Interface variants of a nanobody against human calsequestrin-2

A lysine near the end of a helix is the most distinctive residue of this site, because the starting nanobody engages it through its charge, its backbone and side-chain packing at once. Other lysines, a hydrophobic patch and loops bearing aspartates lie around it. The target is human calsequestrin-2, the calcium-storage protein of the cardiac sarcoplasmic reticulum. All structures and outcomes here come from prediction, and none has been measured.

Target sequence: LNFPTYDGKDRVVSLSEKNFKQVLKKYDLLCLYYHEPVSSDKVTQKQFQLKEIVLELVAQVLEHKAIGFVMVDAKKEAKLAKKLGFDEEGSLYILKGDRTIEFDGEFAADVLVEFLLDLIEDPVEIISSKLEVQAFERIEDYIKLIGFFKSEDSEYYKAFEEAAEHFQPYIKFFATFDKGVAKKLSLKMNEVDFYEPFMDEPIAIPNKPYTEEELVEFVKEHQRPTLRRLRPEEMFETWEDDLNGIHIVAFAEKSDPDGYEFLEILKQVARDNTDNPDLSILWIDPDDFPLLVAYWEKTFKIDLFRPQIGVVNVTDADSVWMEIPDDDDLPTAEELEDWIEDVLSGKIN

Starting nanobody sequence: QVQLQESGGGLVQAGGSLRLSCTTSGFKLDKDAFSWFRQAPGEEREFVGAISESGSVTDYADSVKGRFTISRDNAKNTFYLQMNSLKTEDTAVYYCAKSRYRWFDYEPSQYDYWGQGTQVTVSS

Co-folded model of the target and the binder:
Amino acid sequence: LNFPTYDGKDRVVSLSEKNFKQVLKKYDLLCLYYHEPVSSDKVTQKQFQLKEIVLELVAQVLEHKAIGFVMVDAKKEAKLAKKLGFDEEGSLYILKGDRTIEFDGEFAADVLVEFLLDLIEDPVEIISSKLEVQAFERIEDYIKLIGFFKSEDSEYYKAFEEAAEHFQPYIKFFATFDKGVAKKLSLKMNEVDFYEPFMDEPIAIPNKPYTEEELVEFVKEHQRPTLRRLRPEEMFETWEDDLNGIHIVAFAEKSDPDGYEFLEILKQVARDNTDNPDLSILWIDPDDFPLLVAYWEKTFKIDLFRPQIGVVNVTDADSVWMEIPDDDDLPTAEELEDWIEDVLSGKIN
Amino acid sequence: QVQLQESGGGLVQAGGSLRLSCTTSGFKLDKDAFSWFRQAPGEEREFVGAISESGSVTDYADSVKGRFTISRDNAKNTFYLQMNSLKTEDTAVYYCAKSRYRWFDYEPSQYDYWGQGTQVTVSS
């Protein structure tokens, strides 16, 4: 995204007991920074000013969208924060309708703009043609769901749409009302298929038709795929979702031929091991995290722009990395599986 | 239709405990904030405490802090008030209330949905 220079216009509103009802009712989508008290400490003031400038820039870029931008001071408005249900100072909350989303991504203007733009879209994308089926099939690096329903007025479609709102924008929800599309995708009426990233076959969600709660519960239980991409807009939430205190992390730059090939090998490993509940590989494309590359290279003592796979301890960030020499072929799927088995069994920590 | 029904009231000696329940129907419990209010004879309804939609934030009137605890069980569509160390001044009709908004409020006028109330009497 190519950002304009901030024009200096104040677009971010300070919320108080006096104005919050009017402001919160005005917008269907509201970006709220619940900030720590601004002290006389220069470091804290600078950090607040930087975040305020980010919000003002985002508000400028999105000024012709129906999105509100607000701040709540945790000390001055402590009662308001309690009323709104905020318990973590320094957090960014997105209010969409009756949904509160705690933003667990990088506090950066480009990340926030794209995140907010995704949230103003319809939570369910309707597929009605062969080209749209092909576009759906090309999405491989997201969790995606697709359902076949009688119409937009179906109570089952409405339950599906409500479930989609819960996971927007992280999980892609699709629907069709067209019998031809449903036949092409092998969907029965009111059936919903769940696609784990990089897998050849979906899972038909059992016990159709579904309530919103049943769909939400199923998706929550399946949010840790065997291979998943780390994304800037949810990176901290994803990192908190470890297995037994570790992450198996793979760096593969998709735009680089060796990285592309390594990712294809990782996909094959994931497909062959999708029944293993103890395995979830976190794929990181270093091109997604330009500001973190230097930090990660220093912390892990690896070159992020070469194929890498390792195990990282979430408590202390200790890591062990598989040896992949510069002048050798990439590991085979079998070599990766053996290394992963050693990690999971505790032979490698 | 949105319905709220309190239960668990009764007579108790000072220093005793009661647990009130508010059973809900006609809406999704996990998307709303809930509050308990009480009304002593001849008085207006007063705020007792509230719990946020997530359940992570609670607030209480000063007169009950440390003695009363609000909790929720979304699977049972039920909202609780655990009252400990009861005093005679806690004698009142207790009401659960739901706002149509995502936030709770201290003012009874901000609530659209009320239960019928349950009597709590604390004897000396």

Numbering is sequential along each chain and follows no antibody scheme. Mutations are always in the binder, and each variant is compared with the template, the best design up to that point. At the start, the central lysine, target Lys83, forms a salt bridge with binder Asp105 and a backbone hydrogen bond with binder Phe104. Their CDR3 neighbour Trp103 covers the hydrophobic patch, while CDR2 lies along target Lys82 to Asp87.

The variant p.Val57Asn scores below the starting design. In CDR2, Val57 rests against target Lys82, Gly85 and Asp87, whereas with asparagine the binder cannot be placed reliably. A polar amide may be a poor substitute for a compact branched side chain here, and valine stays.

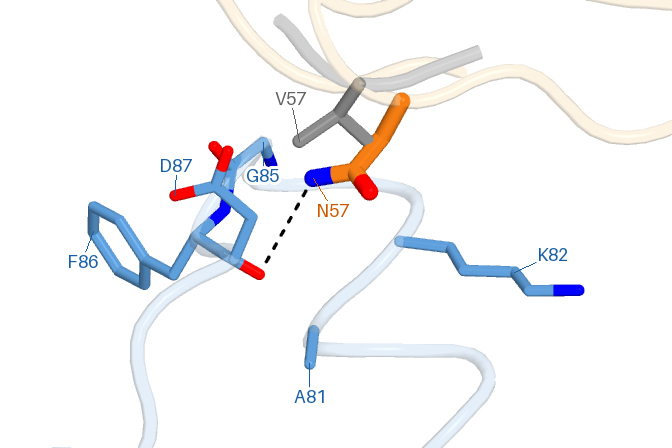
The p.Val57Asn site beside target Lys82, Gly85 and Asp87, with the old side chain in gray, the new one in orange and target residues in blue. Only one of the repeated predictions is pictured each time, with dashes for its possible hydrogen bonds; the discussion ignores those that don't recur across predictions.

In CDR3, p.Gln110Glu is predicted to boost binding. Gln110 forms a hydrogen bond with target Lys21, and glutamate turns this into a salt bridge. The two side chains are nearly the same shape, so the gain probably comes from placing a negative charge opposite the lysine. This variant becomes the template.

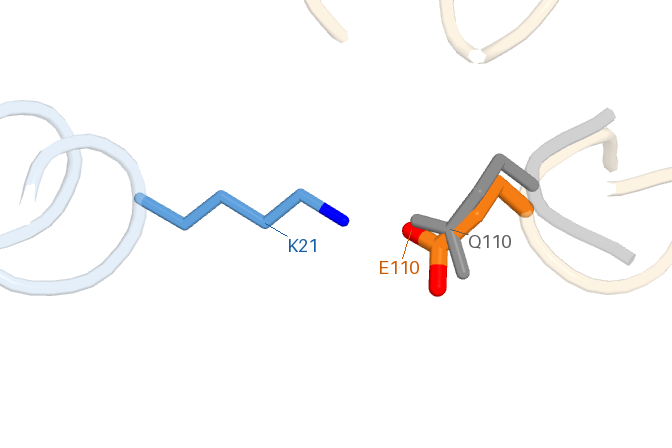
The p.Gln110Glu site with target Lys21.

The pair p.Val57Gln/p.Tyr106Asp underperforms in silico. Gln57 still touches target Lys82 and Gly85, and trades contact with Asp87 for packing and a backbone hydrogen bond at Phe86. In CDR3, Tyr106 lies against target Lys79 and Lys83, but aspartate makes no lasting contact despite its complementary charge. Losing the ring is a plausible cost, although the mutations are not separated and other contacts also shift. Neither is kept.

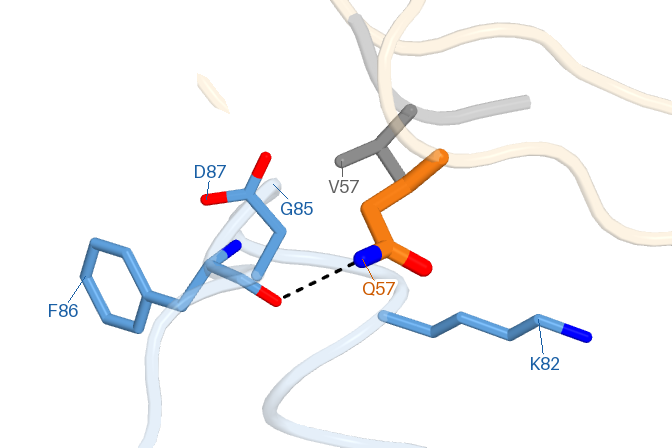
The p.Val57Gln site with target Lys82, Gly85, Phe86 and Asp87.

With p.Val57Ser/p.Tyr101Glu, the design scores level with the template. Ser57 gives up valine's contact with target Asp87 but adds a hydrogen bond to the backbone of Lys82. In CDR3, Glu101 forms a salt bridge with target Lys25 in place of tyrosine's hydrogen bond and packing. These exchanges may each be neutral or may cancel, and the template is unchanged.

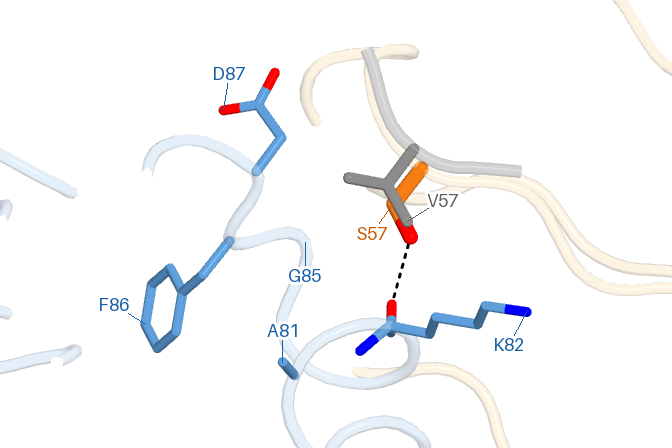
The p.Val57Ser site with target Lys82, Gly85 and Asp87.

Combining p.Val57Asn/p.Thr58Gln is expected to hurt greatly. In the template, Val57 sits against target Lys82, Gly85 and Asp87, while binder Thr58 has no stable partner. The variant yields no dependable complex. Asn57 is already unfavourable alone, but the contacts do not show what Gln58 adds to the loss. Both are discarded.

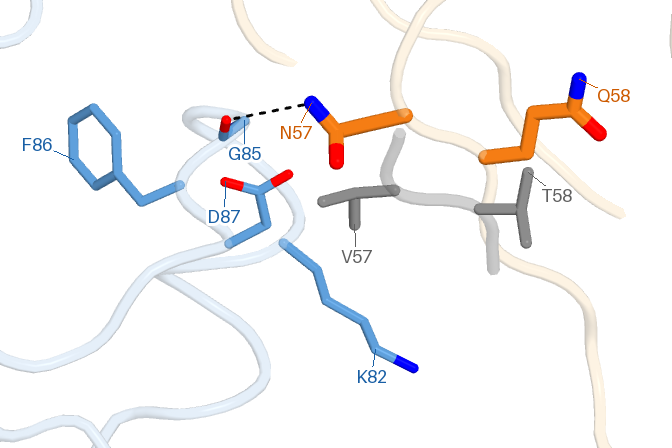
The p.Val57Asn/p.Thr58Gln sites with target Lys82, Gly85, Phe86 and Asp87.

The variant p.Asp32Tyr/p.Val57Thr outperforms the template in silico. Threonine is branched like valine and preserves the packing against target Lys82, Gly85 and Asp87, while adding a hydrogen bond to the Lys82 backbone. Binder Ser56 also gains one to the backbone of target Gly85. Position 32 in CDR1 has no persistent contact before or after, though removing an acid could ease the approach to a largely acidic protein. Neither mutation can be credited alone, and both are carried forward.

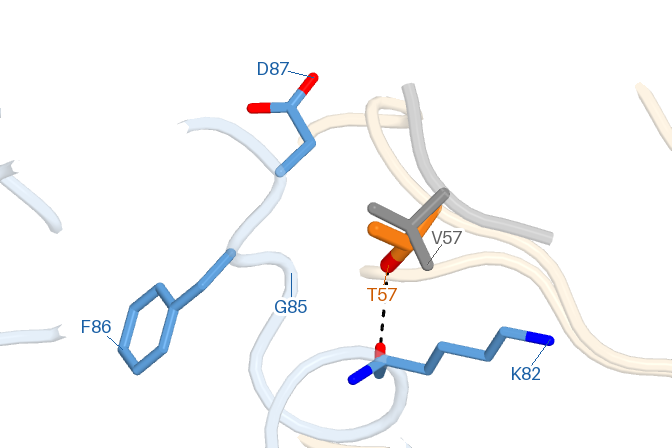
The p.Val57Thr site with target Lys82, Gly85, Phe86 and Asp87.

The mutation p.Asp105Glu is predicted to diminish binding sharply. Asp105 bridges target Lys21 and Lys83 and also rests against the latter, but with glutamate the modelled binder has no trustworthy position. Since the charge is unchanged, the extra methylene group probably upsets a precise fit between the lysines. Aspartate is retained.

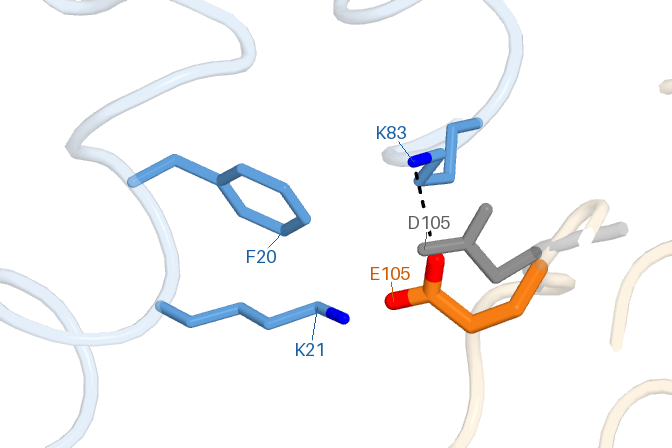
The p.Asp105Glu site with target Phe20, Lys21 and Lys83.

The pair p.Tyr32Asp/p.Tyr106His scores far below the template and is dropped. Tyr106 lies against target Lys79 and Lys83 in the template, Tyr32 has no regular partner, and the variant's docking is too uncertain to read. Earlier templates dock with Asp32, which casts suspicion on the smaller, more polar histidine ring, although that mutation is not tested alone.

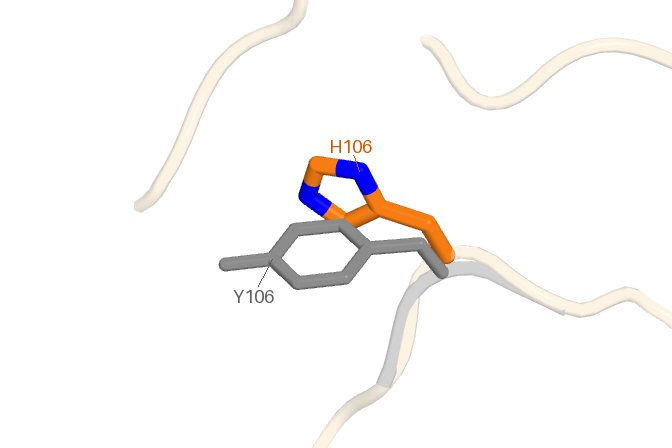
The p.Tyr106His site, with the old binder laid onto the new pose and no target residue near enough to draw.

By the score, p.Lys31Arg/p.Trp103Tyr is superior to the template. In CDR1, Arg31 keeps lysine's packing against target Asp98 and adds a salt bridge, a pairing well suited to its broad guanidinium group. Tyr103 touches the same target residues as tryptophan, namely Phe20, Lys21, Leu24, Lys83 and Leu84, so a single ring appears sufficient. Binder Tyr101 meanwhile loses its hold on target Lys25. The gain belongs to the pair, and both mutations enter the template.

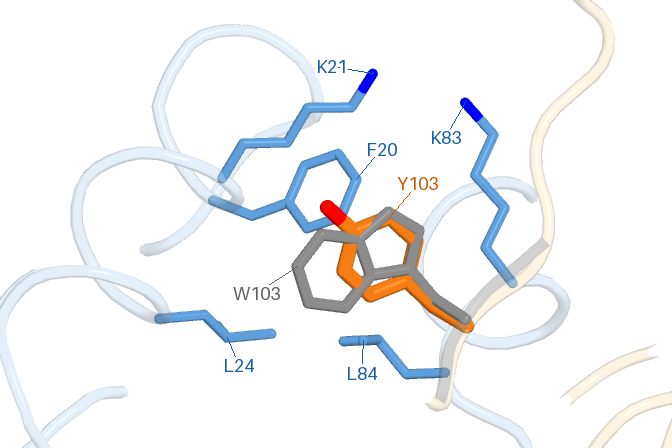
The p.Trp103Tyr site with target Phe20, Lys21, Leu24, Lys83 and Leu84.

In CDR2, p.Glu53Met is expected neither to help nor to hurt. The hydrogen bond from Glu53 to target Thr100 gives way to methionine packing against target Asp98. Binder Ser54 gains a hydrogen bond to the backbone of target Gly85, while binder Asp105 loses its packing against target Lys83. The changes seem to balance, and methionine is not adopted.

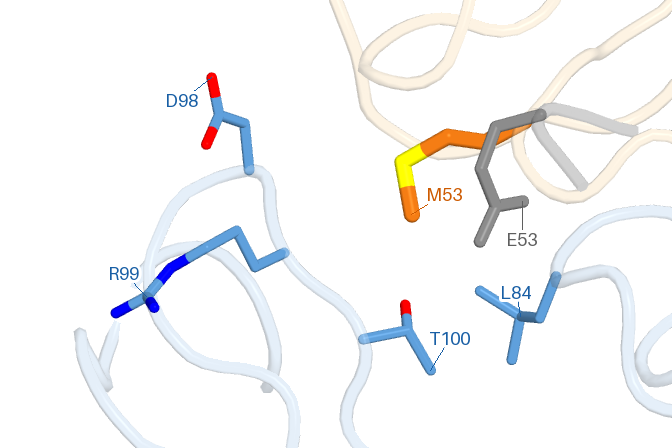
The p.Glu53Met site with target Leu84, Asp98, Arg99 and Thr100.

The CDR1 mutation p.Lys28Arg is inferior by the score. Lys28 forms salt bridges with target Glu162 and Glu212, whereas arginine keeps the Glu212 bridge and hydrogen-bonds to target His166. Exchanging a charged partner for a probably neutral one may explain the decline. Lysine remains.

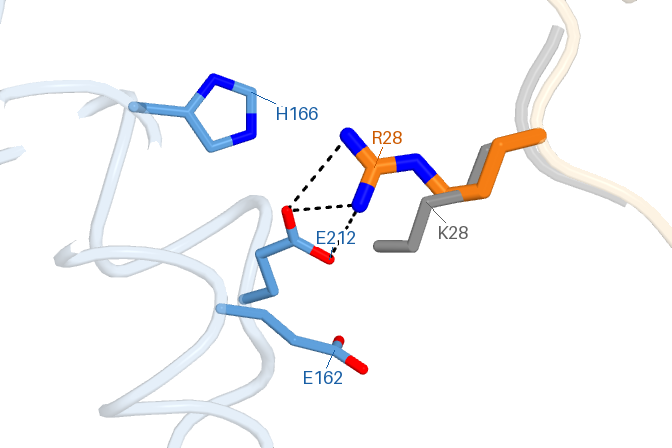
The p.Lys28Arg site with target Glu162, His166 and Glu212.

With p.Glu53Trp, the design scores above the template. Where glutamate hydrogen-bonds to target Thr100, tryptophan lies against that residue and hydrogen-bonds to the backbone of target Leu84. Its indole offers both a broad surface and a donor group, which may suit this spot. Nearby, binder Tyr32 settles against target Asp98, and binder Ser54 and Ser56 bond to target Gly85 and Asp87, respectively. The losses include salt bridges from binder Lys28 to target Glu162 and from binder Asp59 to target Lys82. Trp53 is carried forward.

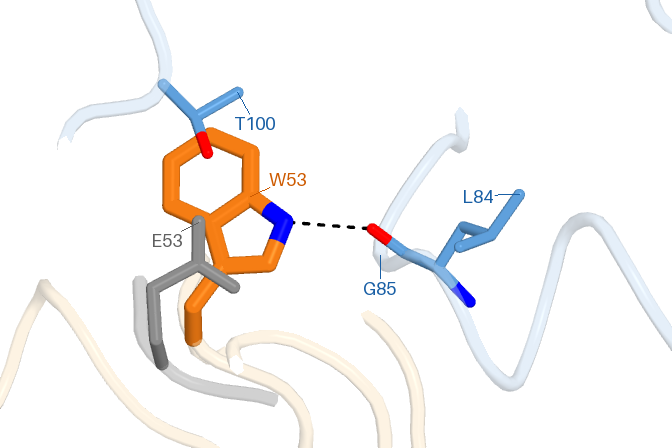
The p.Glu53Trp site with target Leu84, Gly85 and Thr100.

The mutation p.Asp105Arg underperforms severely in silico. It replaces the acid that bridges target Lys21 and Lys83 with a long, positive side chain, and no credible complex results. Repulsion is likely, but the earlier glutamate result suggests that added length is damaging in itself. The template keeps Asp105.

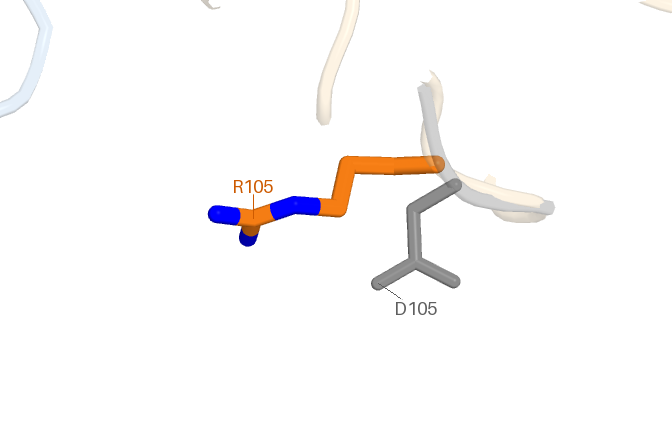
The p.Asp105Arg site, with the old binder superimposed on the new pose and no target residue close enough to show.

Together, p.Tyr32Asn/p.Ser56Tyr are expected to hurt. Tyr32 now both touches and hydrogen-bonds to target Asp98, and the shorter asparagine maintains neither contact. In CDR2, Tyr56 still leans on target Asp87 but lacks serine's hydrogen bond to it. Either loss could account for the result, and neither mutation is kept.

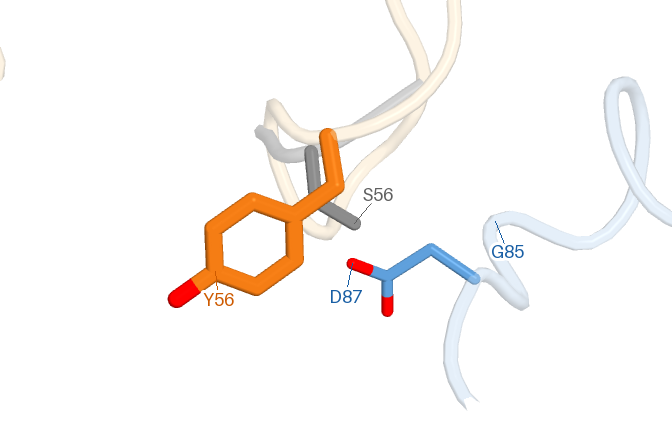
The p.Ser56Tyr site with target Gly85 and Asp87.

The variant p.Tyr106Arg is far inferior by the score. Tyr106 rests on target Lys83, while the arginine variant has no well-defined docking. A positive charge probably fares badly on this lysine-rich helix. Variants with aspartate or histidine here also rank lower, so the tyrosine ring itself may matter, and it stays.

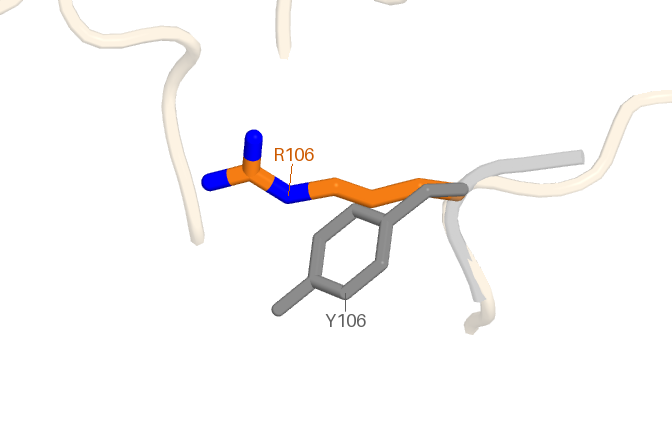
The p.Tyr106Arg site, with the old binder overlaid on the new pose and no target residue within drawing range.

In CDR1, p.Tyr32Glu is predicted to diminish binding. Tyrosine's hydrogen bond and packing with target Asp98 are replaced by a negative charge close to that acid. Binder Lys28 and Arg31 gain salt bridges with target Glu162 and Glu165, respectively, but these apparently do not make up for the lost contacts and the repulsion. Tyr32 is retained.

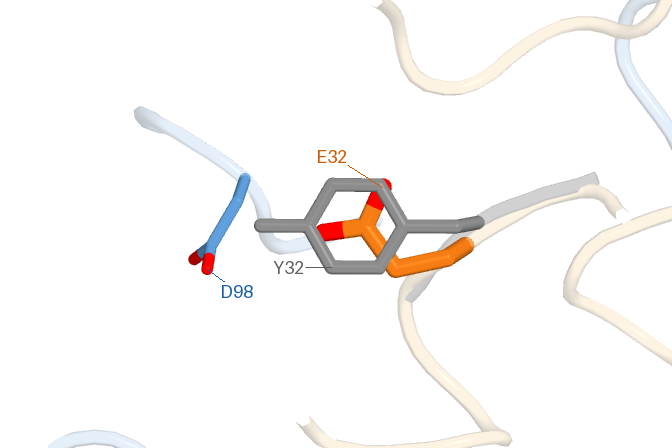
The p.Tyr32Glu site with target Asp98.

The CDR3 mutation p.Tyr103Ile scores far below the template and is not adopted. Isoleucine still meets target Phe20 and Leu84 and picks up Lys83, but it loses tyrosine's contacts with Lys21 and Leu24. Binder Ser56 also parts from target Asp87. As both tryptophan and tyrosine span this patch, it seems to need the reach of a flat ring more than hydrophobicity alone.

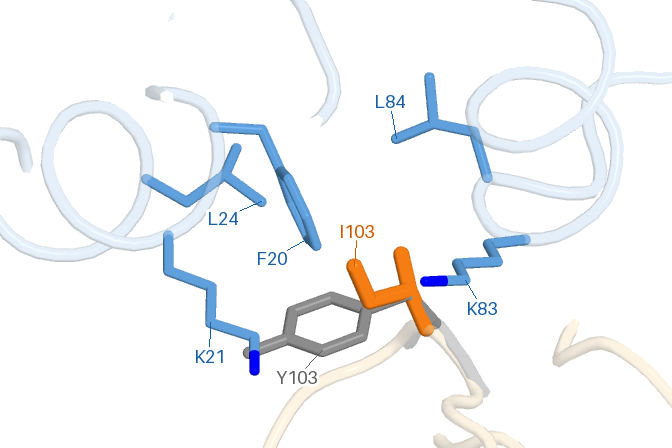
The p.Tyr103Ile site with target Phe20, Lys21, Leu24, Lys83 and Leu84.

The best design of the series carries p.Lys31Arg/p.Asp32Tyr/p.Glu53Trp/p.Val57Thr/p.Trp103Tyr/p.Gln110Glu. It scores far above the starting nanobody, and its interface is predicted with confidence.

Final nanobody sequence: QVQLQESGGGLVQAGGSLRLSCTTSGFKLDRYAFSWFRQAPGEEREFVGAISWSGSTTDYADSVKGRFTISRDNAKNTFYLQMNSLKTEDTAVYYCAKSRYRYFDYEPSEYDYWGQGTQVTVSS

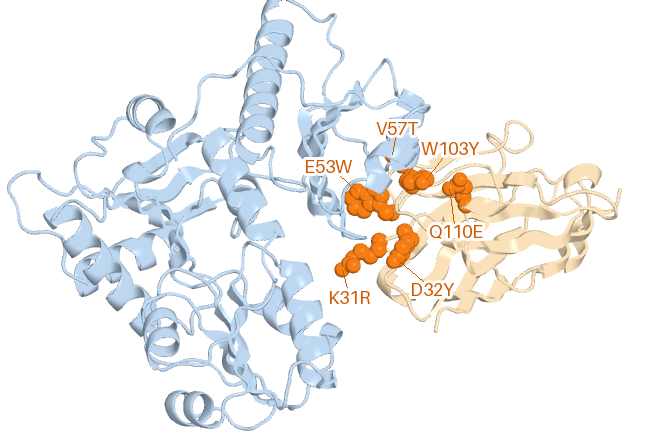
The whole final complex, with the target in pale blue, the binder in pale orange and the side chains that differ from the start as orange spheres.

The predictions favour a binder whose CDR3 meets the target's lysine-rich helices with aromatic rings and well-placed acids. Position 103 suits tyrosine or tryptophan over target Phe20, Leu24 and Leu84, and binder Tyr106 lies on target Lys83. Binder Phe104, which is never varied, pairs with the backbone of the same lysine. Aspartate is preferred at 105, between target Lys21 and Lys83, and glutamate at 110, opposite Lys21.

In the other loops, the predictions favour tryptophan at 53 against target Thr100 and lysine at 28 facing target Glu212. With less certainty, because the evidence comes largely from paired mutations, they also favour binder Ser56 and a compact residue such as Thr57 along target Lys82 to Asp87, and binder Arg31 and Tyr32 around target Asp98. They argue against a longer or positive side chain at 105, arginine at 106 or 28, isoleucine at 103, asparagine at 57 and an acid at 32.